Mutating a minibinder against ribosomal silencing factor RsfS

The surface that this binder covers on ribosomal silencing factor RsfS is centred on the face of a beta sheet, where aromatic and aliphatic side chains lie beside acidic ones. A hydrophobic loop and a helical segment border it.

Target sequence: MDYLKKESERRQEEKAQINQIVKRIYAVLDDKQAEDIKVIDISEISVLADYFVIAHGRNVSHIDALVDHVEQKLAEDGVFAKHIEKSTDRGWVLMDYSSVIVHIFSEQDRKFYELERIWADGKRIEDVSAL

Starting binder, 78 residues: MIKEEFRELLKAGDKEKIEKFIEEFMKDEPKFKNRMLRIVDELIEAANSGDYDSAFKLRLLLRSMFAGGARKESLENQ

In silico complex, binder last:
Amino acid sequence: MDYLKKESERRQEEKAQINQIVKRIYAVLDDKQAEDIKVIDISEISVLADYFVIAHGRNVSHIDALVDHVEQKLAEDGVFAKHIEKSTDRGWVLMDYSSVIVHIFSEQDRKFYELERIWADGKRIEDVSAL
Amino acid sequence: MIKEEFRELLKAGDKEKIEKFIEEFMKDEPKFKNRMLRIVDELIEAANSGDYDSAFKLRLLLRSMFAGGARKESLENQ
């Protein structure tokens, strides 16, 4: 009984840490004026990730700045991406934070690939501050 | 870890190995699986025609679909 209670508390604490990472990413993207930020909770359907965070920038310089600020801000908290993958034209950047996957697009690539439609069955988080 | 294994398989570009991986880990989501297999065809065609920017983005698409589409039951039976 004590073991199961301790395990349940540990899992709740892990979710709280993941939620704080999402809130931090959202805050940076919003502060740096990323466009159409969507947060999708996929934890009920996937075993490999809990959240997708999707946004686009106005141009390549803006996309690069969004990526740099997210990376810098999370690093201040000791949180590091496993991979940051950038397409040659910088129109699609994937930042893999294990449980949180961040996609920063150009508007063209966002419309063309329609990644967020793949996760229409996920729970869209409308108020990130409530996490 | 399984996401890293898939990432490396896509970079290696061996169509048969990529398809076998998808068949194994996405077997309980047949529509999702079939869509991923069609995207693998597009990936190989892009790479063969020298459209490396499209091939890179198709690899990101496949990795994203895998990360969000690998269902609990499929992985628990591994």

The binder's fourth helix lies across target Trp92, Leu94 and His103. Its first helix meets target Leu48 and His83, its third reaches target Ile118, and its tail follows the target loop around Val47. All structures and outcomes here are computed predictions, not laboratory measurements. Each step mutates the parent, meaning the best binder so far, and is compared with it.

When methionine 1 to glutamine, lysine 57 to glycine and leucine 60 to isoleucine are introduced, the predicted complex is far weaker. In the parent, Met1 only grazes the target, but Lys57 forms salt bridges with target Asp89 and Asp109, and Leu60 rests on target Trp92 and Leu94. The variant cannot be placed reliably. Glycine removes the charge and may loosen the fourth helix, though no mutation is tested alone.

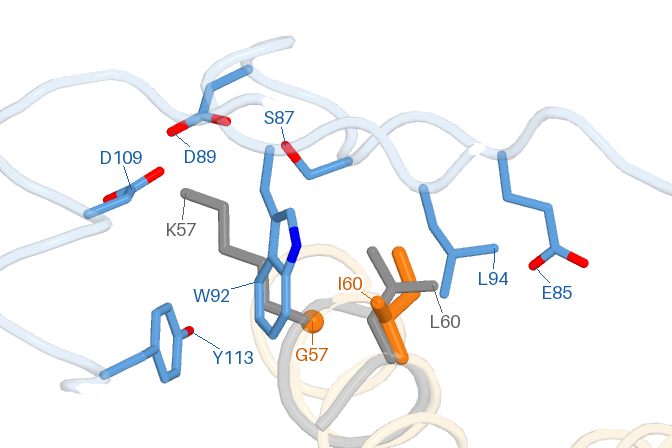
Lysine 57 to glycine and leucine 60 to isoleucine, with old side chains gray, new ones orange, and target residues including Asp89, Trp92 and Asp109 blue. The close-ups each come from a single predicted structure, whose polar contacts are dashed; some don't hold up in repeat predictions, and the text doesn't count them.

The next step, arginine 38 to lysine, is predicted to be affinity-neutral. Neither side chain at this third-helix position keeps a lasting contact with the target, and the charge is conserved. The parent stays.

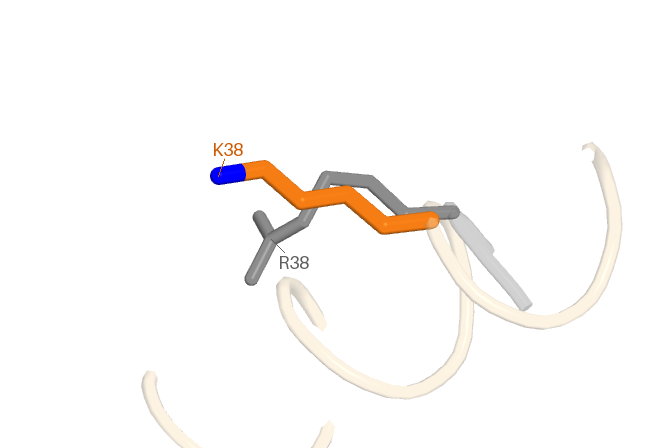
Arginine 38 to lysine, with no target residue near enough to draw.

The variant with glutamate 4 to threonine, lysine 57 to leucine and leucine 60 to methionine, modelled with the target, seems a far weaker binder. No trustworthy binding mode emerges. The parent's Glu4 hydrogen-bonds to target His83, so the first helix is altered along with the fourth. Leucine suits a helix but cannot pair with aspartates, making the lost charge at binder position 57 a suspect again.

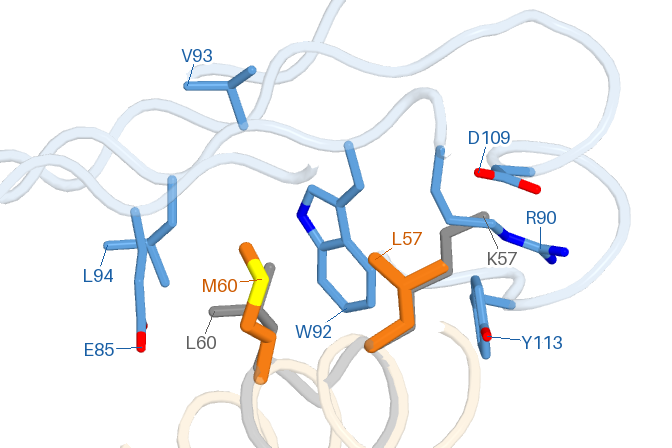
Lysine 57 to leucine and leucine 60 to methionine, near target Trp92, Leu94 and Asp109.

Carrying alanine 70 to tyrosine, the binder forms a predicted interaction stronger than the parent's. This tail residue keeps its backbone hydrogen bond with target Val47 and its contact with target Leu48, and now packs against that valine too. Binder Lys72 gains a backbone hydrogen bond with target Ile45, while binder Lys57 stops packing against target Asp109. The larger side chain probably seats the tail better on the hydrophobic loop. This variant becomes the parent.

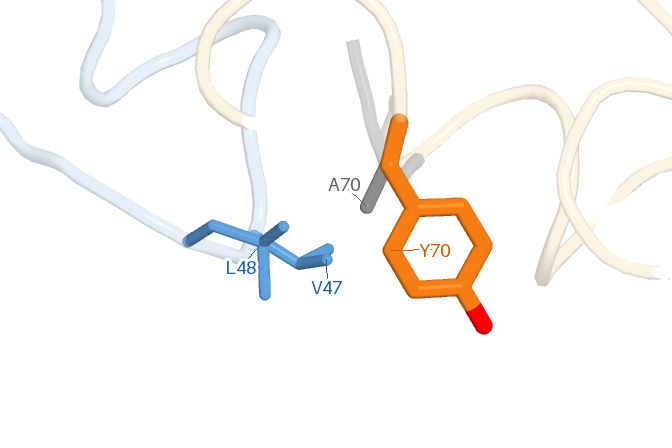
Alanine 70 to tyrosine, beside target Val47 and Leu48.

With arginine 35 to leucine, phenylalanine 56 to leucine and leucine 61 to glutamate, the computed complex is much weaker. The parent's Arg35 only brushes the target, whereas Phe56 covers target Glu85, Lys86 and Ser87, and Leu61 touches target Trp92. The variant's placement is uncertain, but losing a broad ring and putting a carboxylate against tryptophan are both plausible costs.

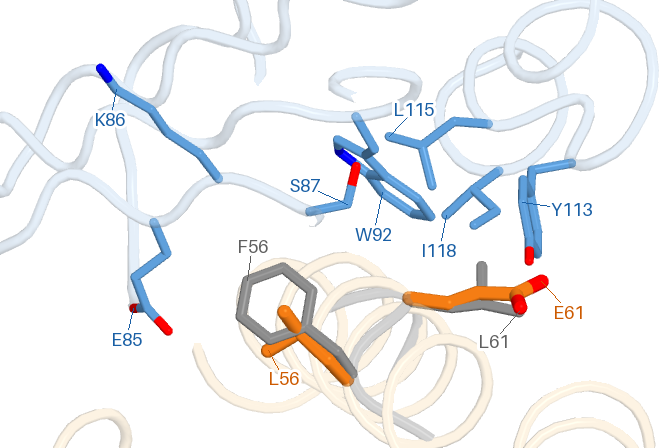
Leucine 61 to glutamate and phenylalanine 56 to leucine, laid onto the parent's pose near target Lys86, Trp92 and Tyr113.

Together, aspartate 28 to asparagine, phenylalanine 32 to tyrosine and aspartate 53 to asparagine are predicted to enhance affinity. Binder Tyr32 still lies against target Ile118 and adds a hydrogen bond to its backbone. Binder Asn53 keeps the hydrogen bond to the backbone of target Thr88 and replaces a like-charge approach to target Asp89 with hydrogen bonding and packing. Binder Lys57 also regains its packing against target Asp109, while residue 28 stays out of steady contact. Relieved repulsion and new hydrogen bonds may both contribute. All three mutations are carried forward.

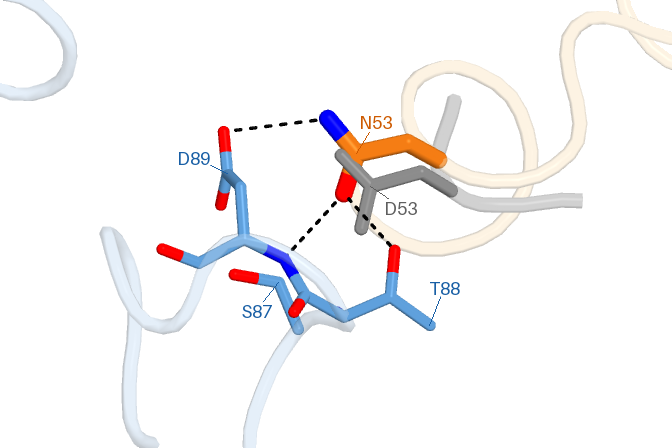
Aspartate 53 to asparagine, beside target Ser87, Thr88 and Asp89.

Modelled in the complex, the variant with alanine 67 to phenylalanine and tyrosine 70 to isoleucine seems no different as a binder. Binder Phe67 reaches target Ile101 as well as Phe52, and binder Ile70 keeps the tyrosine's contacts, but binder Lys3 loses its salt bridge with target Asp96. Gains and losses may cancel, and the parent is retained.

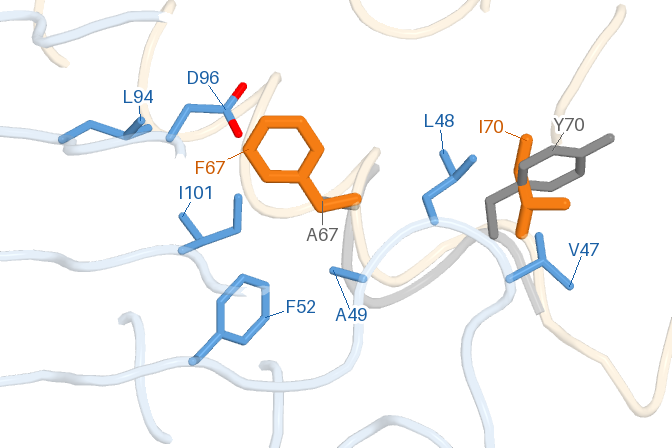
Alanine 67 to phenylalanine and tyrosine 70 to isoleucine, near target Val47, Leu48, Phe52 and Ile101.

Carrying glutamate 4 to arginine and leucine 58 to proline, the binder is expected to interact far more weakly than the parent. It finds no dependable position on the target. The parent's Glu4 engages target His83, while Leu58 hardly reaches target Tyr113. Proline, however, lacks the backbone hydrogen that a helix needs, so it may distort the main binding helix.

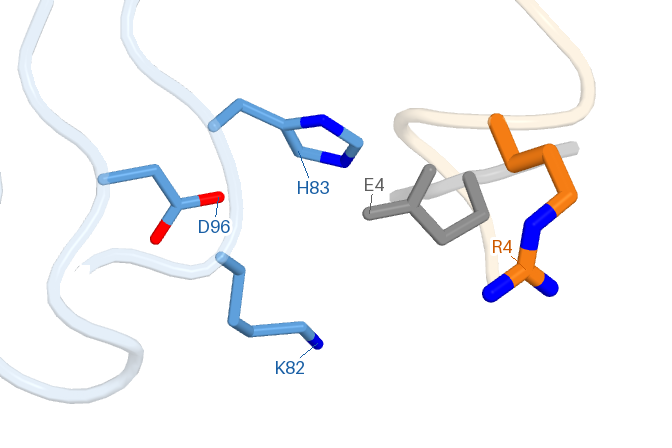
Glutamate 4 to arginine, laid onto the parent's pose near target Lys82, His83 and Asp96.

When glutamate 4 to asparagine and arginine 7 to tyrosine are introduced, the predicted complex is weaker. Both original residues touch target His83, and binder Arg7 pairs with target Glu85. Neither replacement holds a steady contact. The fourth helix gains contacts, including a salt bridge from binder Arg63 to target Asp96, but these apparently fail to compensate.

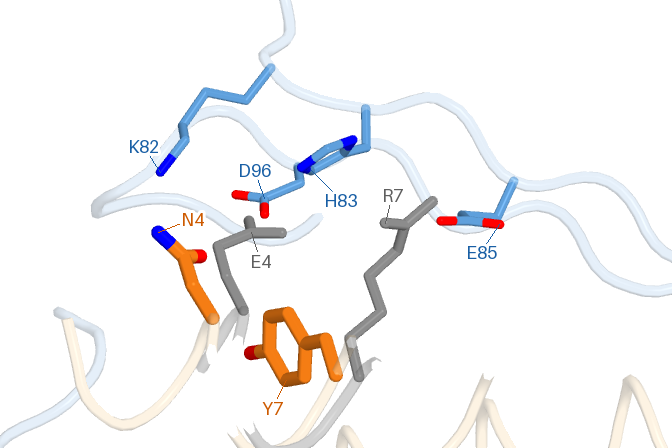
Glutamate 4 to asparagine and arginine 7 to tyrosine, near target His83 and Glu85.

The combination of serine 54 to valine, lysine 57 to valine and leucine 60 to phenylalanine is predicted to reduce affinity sharply. The binder's position is left unresolved. Its Ser54 has no regular contact to lose, but the Lys57 charge disappears again, valines are poor helix formers, and phenylalanine may crowd target Trp92 and Leu94.

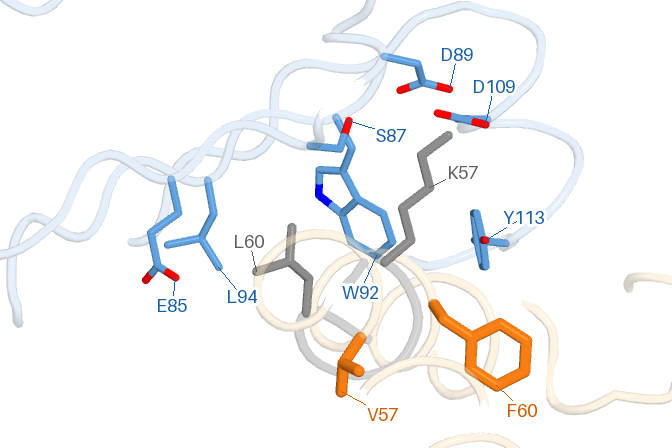
Lysine 57 to valine and leucine 60 to phenylalanine, laid onto the parent's pose near target Asp89, Trp92, Leu94 and Asp109.

The variant with glutamate 4 to tyrosine, leucine 60 to glutamate and serine 64 to tyrosine appears, as modelled, a far weaker binder. Binder Tyr4 lets go of target His83, and binder Glu60 brings a like charge close to target Glu85. Binder Tyr64 touches a wide patch but loses the serine's hydrogen bond to target His103. The binder shifts, gaining some contacts while its Lys3 loses its hold. Repulsion and crowding probably outweigh the added packing.

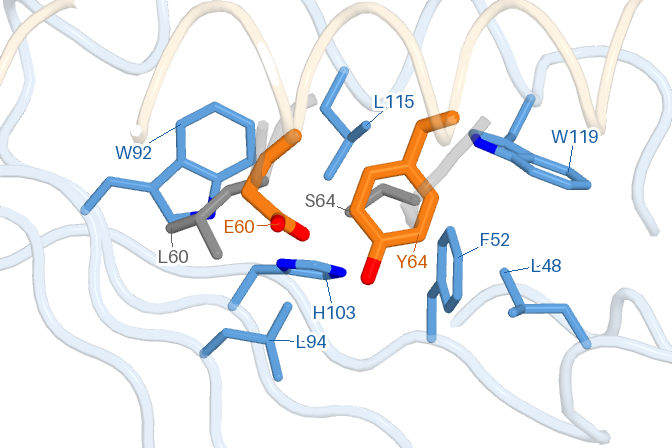
Serine 64 to tyrosine and leucine 60 to glutamate, near target Phe52, Trp92, Leu94 and His103.

Carrying arginine 63 to lysine, the binder forms a weaker computed interaction than the parent. Either fourth-helix residue makes a salt bridge with target Glu85, and binder Leu60 even gains contact with that glutamate. The contacts do not explain the loss.

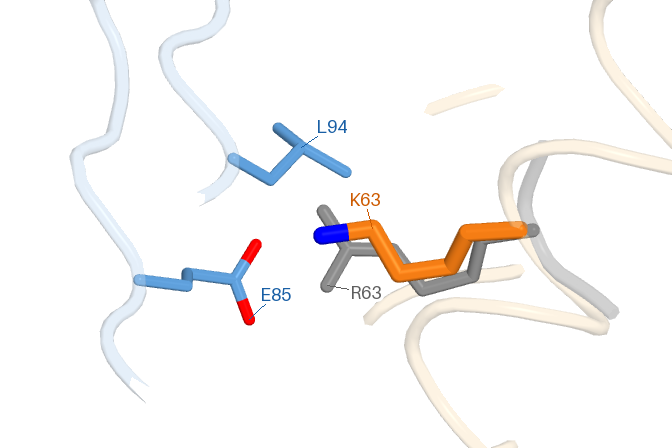
Arginine 63 to lysine, beside target Glu85 and Leu94.

When serine 54 to threonine and leucine 61 to methionine are introduced, the predicted complex is about as tight as before. Binder Thr54 skims target Tyr113, and binder Met61 keeps target Trp92 while reaching target Tyr113 and Leu115. The site appears to tolerate another hydrophobic side chain, but neither mutation is kept.

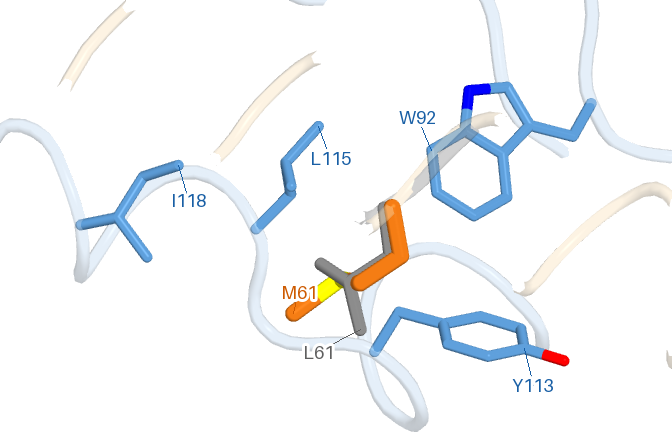
Leucine 61 to methionine, among target Trp92, Tyr113, Leu115 and Ile118.

Phenylalanine 56 to tyrosine is computed to be affinity-reducing. The ring still covers target Glu85, Lys86 and Ser87, and a hydrogen bond to that glutamate is added, so the contacts offer no clear reason. Possibly, stripping water from the hydroxyl costs more than the bond returns.

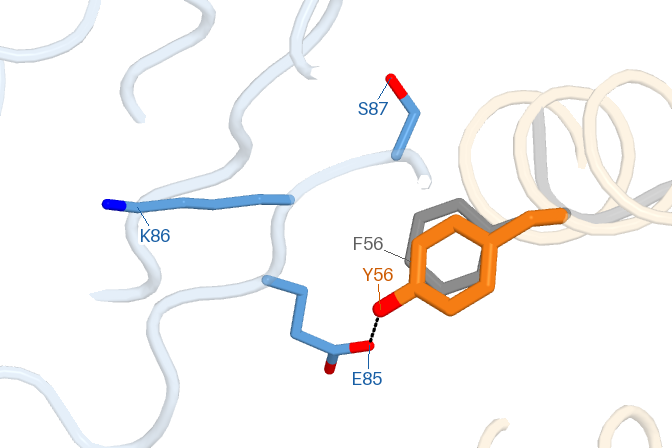
Phenylalanine 56 to tyrosine, beside target Glu85, Lys86 and Ser87.

The variant with only glutamate 4 to arginine, modelled with the target, seems a weaker binder. Although binder Glu4 sits near the like charge of target Asp96, arginine gains no steady partner. The contact with target His83 goes, as does the salt bridge from binder Arg7 to target Glu85. The loss is smaller than when leucine 58 to proline is also present, suggesting that the proline does harm of its own.

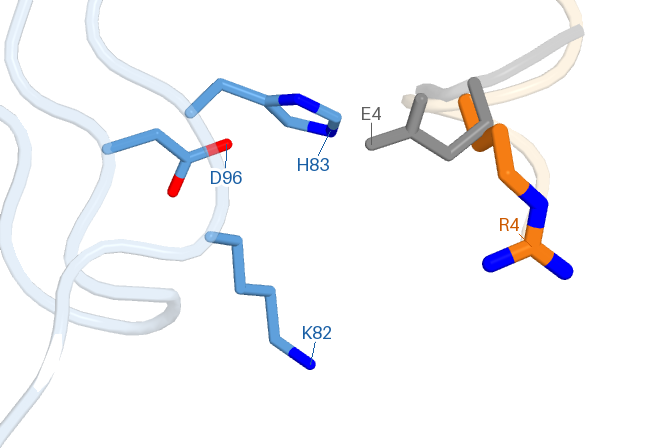
Glutamate 4 to arginine, near target Lys82, His83 and Asp96.

Carrying lysine 3 to glutamine, phenylalanine 66 to leucine and tyrosine 70 to phenylalanine, the binder roughly matches the parent in predicted strength. Binder Gln3 trades the links to target Asp96 and Ser98 for a hydrogen bond to the backbone of target Leu48. Binder Leu66 and Phe70 preserve the packing against the hydrophobic loop, hinting that the tyrosine hydroxyl matters little. The parent is unchanged.

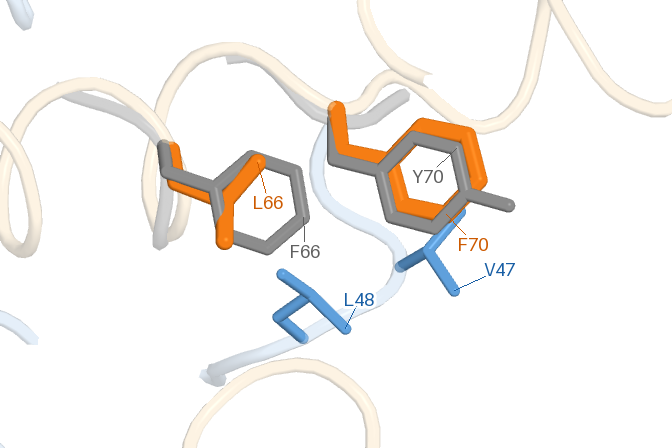
Tyrosine 70 to phenylalanine and phenylalanine 66 to leucine, beside target Val47 and Leu48.

When alanine 67 to isoleucine and glycine 69 to alanine are introduced, the predicted complex is tighter. Binder Ile67 keeps its backbone hydrogen bond to target Ser46 and extends its packing from target Phe52 to Ile101. Binder Ala69 lightly touches target Trp119 and may steady the end of the helix. Phenylalanine at position 67 reaches the same residues in an earlier variant with no net gain, so that contact alone may not be the reason. Both mutations are kept.

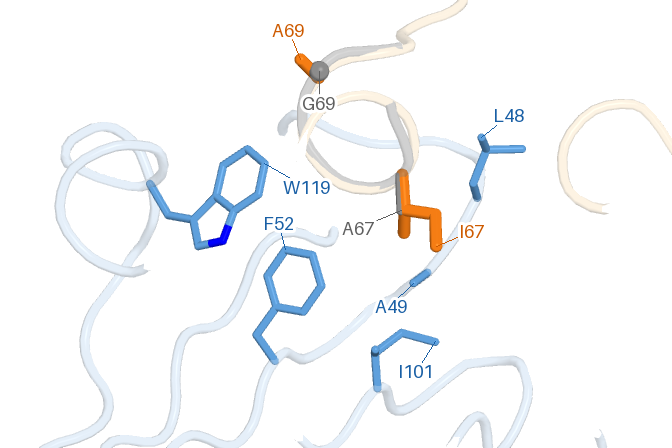
Alanine 67 to isoleucine and glycine 69 to alanine, near target Phe52, Ile101 and Trp119.

The best design overall is: MIKEEFRELLKAGDKEKIEKFIEEFMKNEPKYKNRMLRIVDELIEAANSGDYNSAFKLRLLLRSMFIGAYRKESLENQ

It differs from the start by Asn28, Tyr32, Asn53, Ile67, Ala69 and Tyr70. Its interface is modelled with confidence, and it is predicted to bind far better than the starting design.

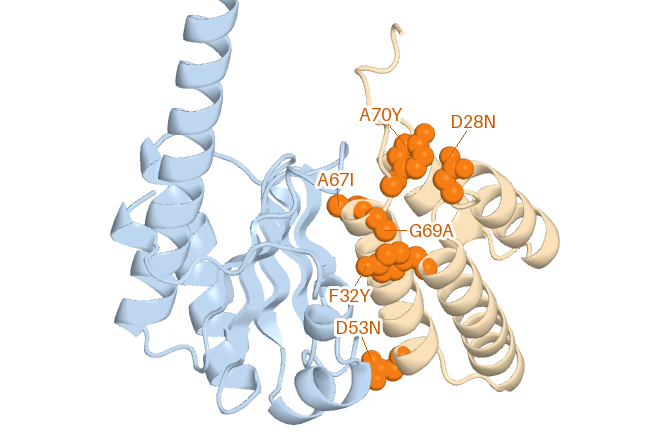
The whole final complex, with the target pale blue, the binder pale orange, and side chains that differ from the start as orange spheres.

Against RsfS, the predictions favor a central helix that matches both the hydrophobic sheet and its acidic surroundings. Binder Leu60 and a leucine or methionine at 61 cover target Trp92, binder Phe56 lies along the neighbouring strand, and the small binder Ser64 hydrogen-bonds to target His103. Binder Lys57 meets target Asp89 and Asp109, while binder Arg7 and Arg63 meet target Glu85, and binder Glu4 holds target His83. The evidence for positions 7, 57, 60, 61 and 64 comes only from combined mutations.

At the edges, the predictions favor a large hydrophobic residue at binder position 70, against target Val47 and Leu48. As parts of groups, they also favor a neutral hydrogen-bonding residue at 53, tyrosine at 32, and isoleucine at 67 with alanine at 69. They disfavor arginine at 4, tyrosine at 56 and lysine at 63, as well as combinations that remove the charge at 57, place acids at 60 or 61, add bulk at 64, or put glycine or proline in the middle of the binding helix.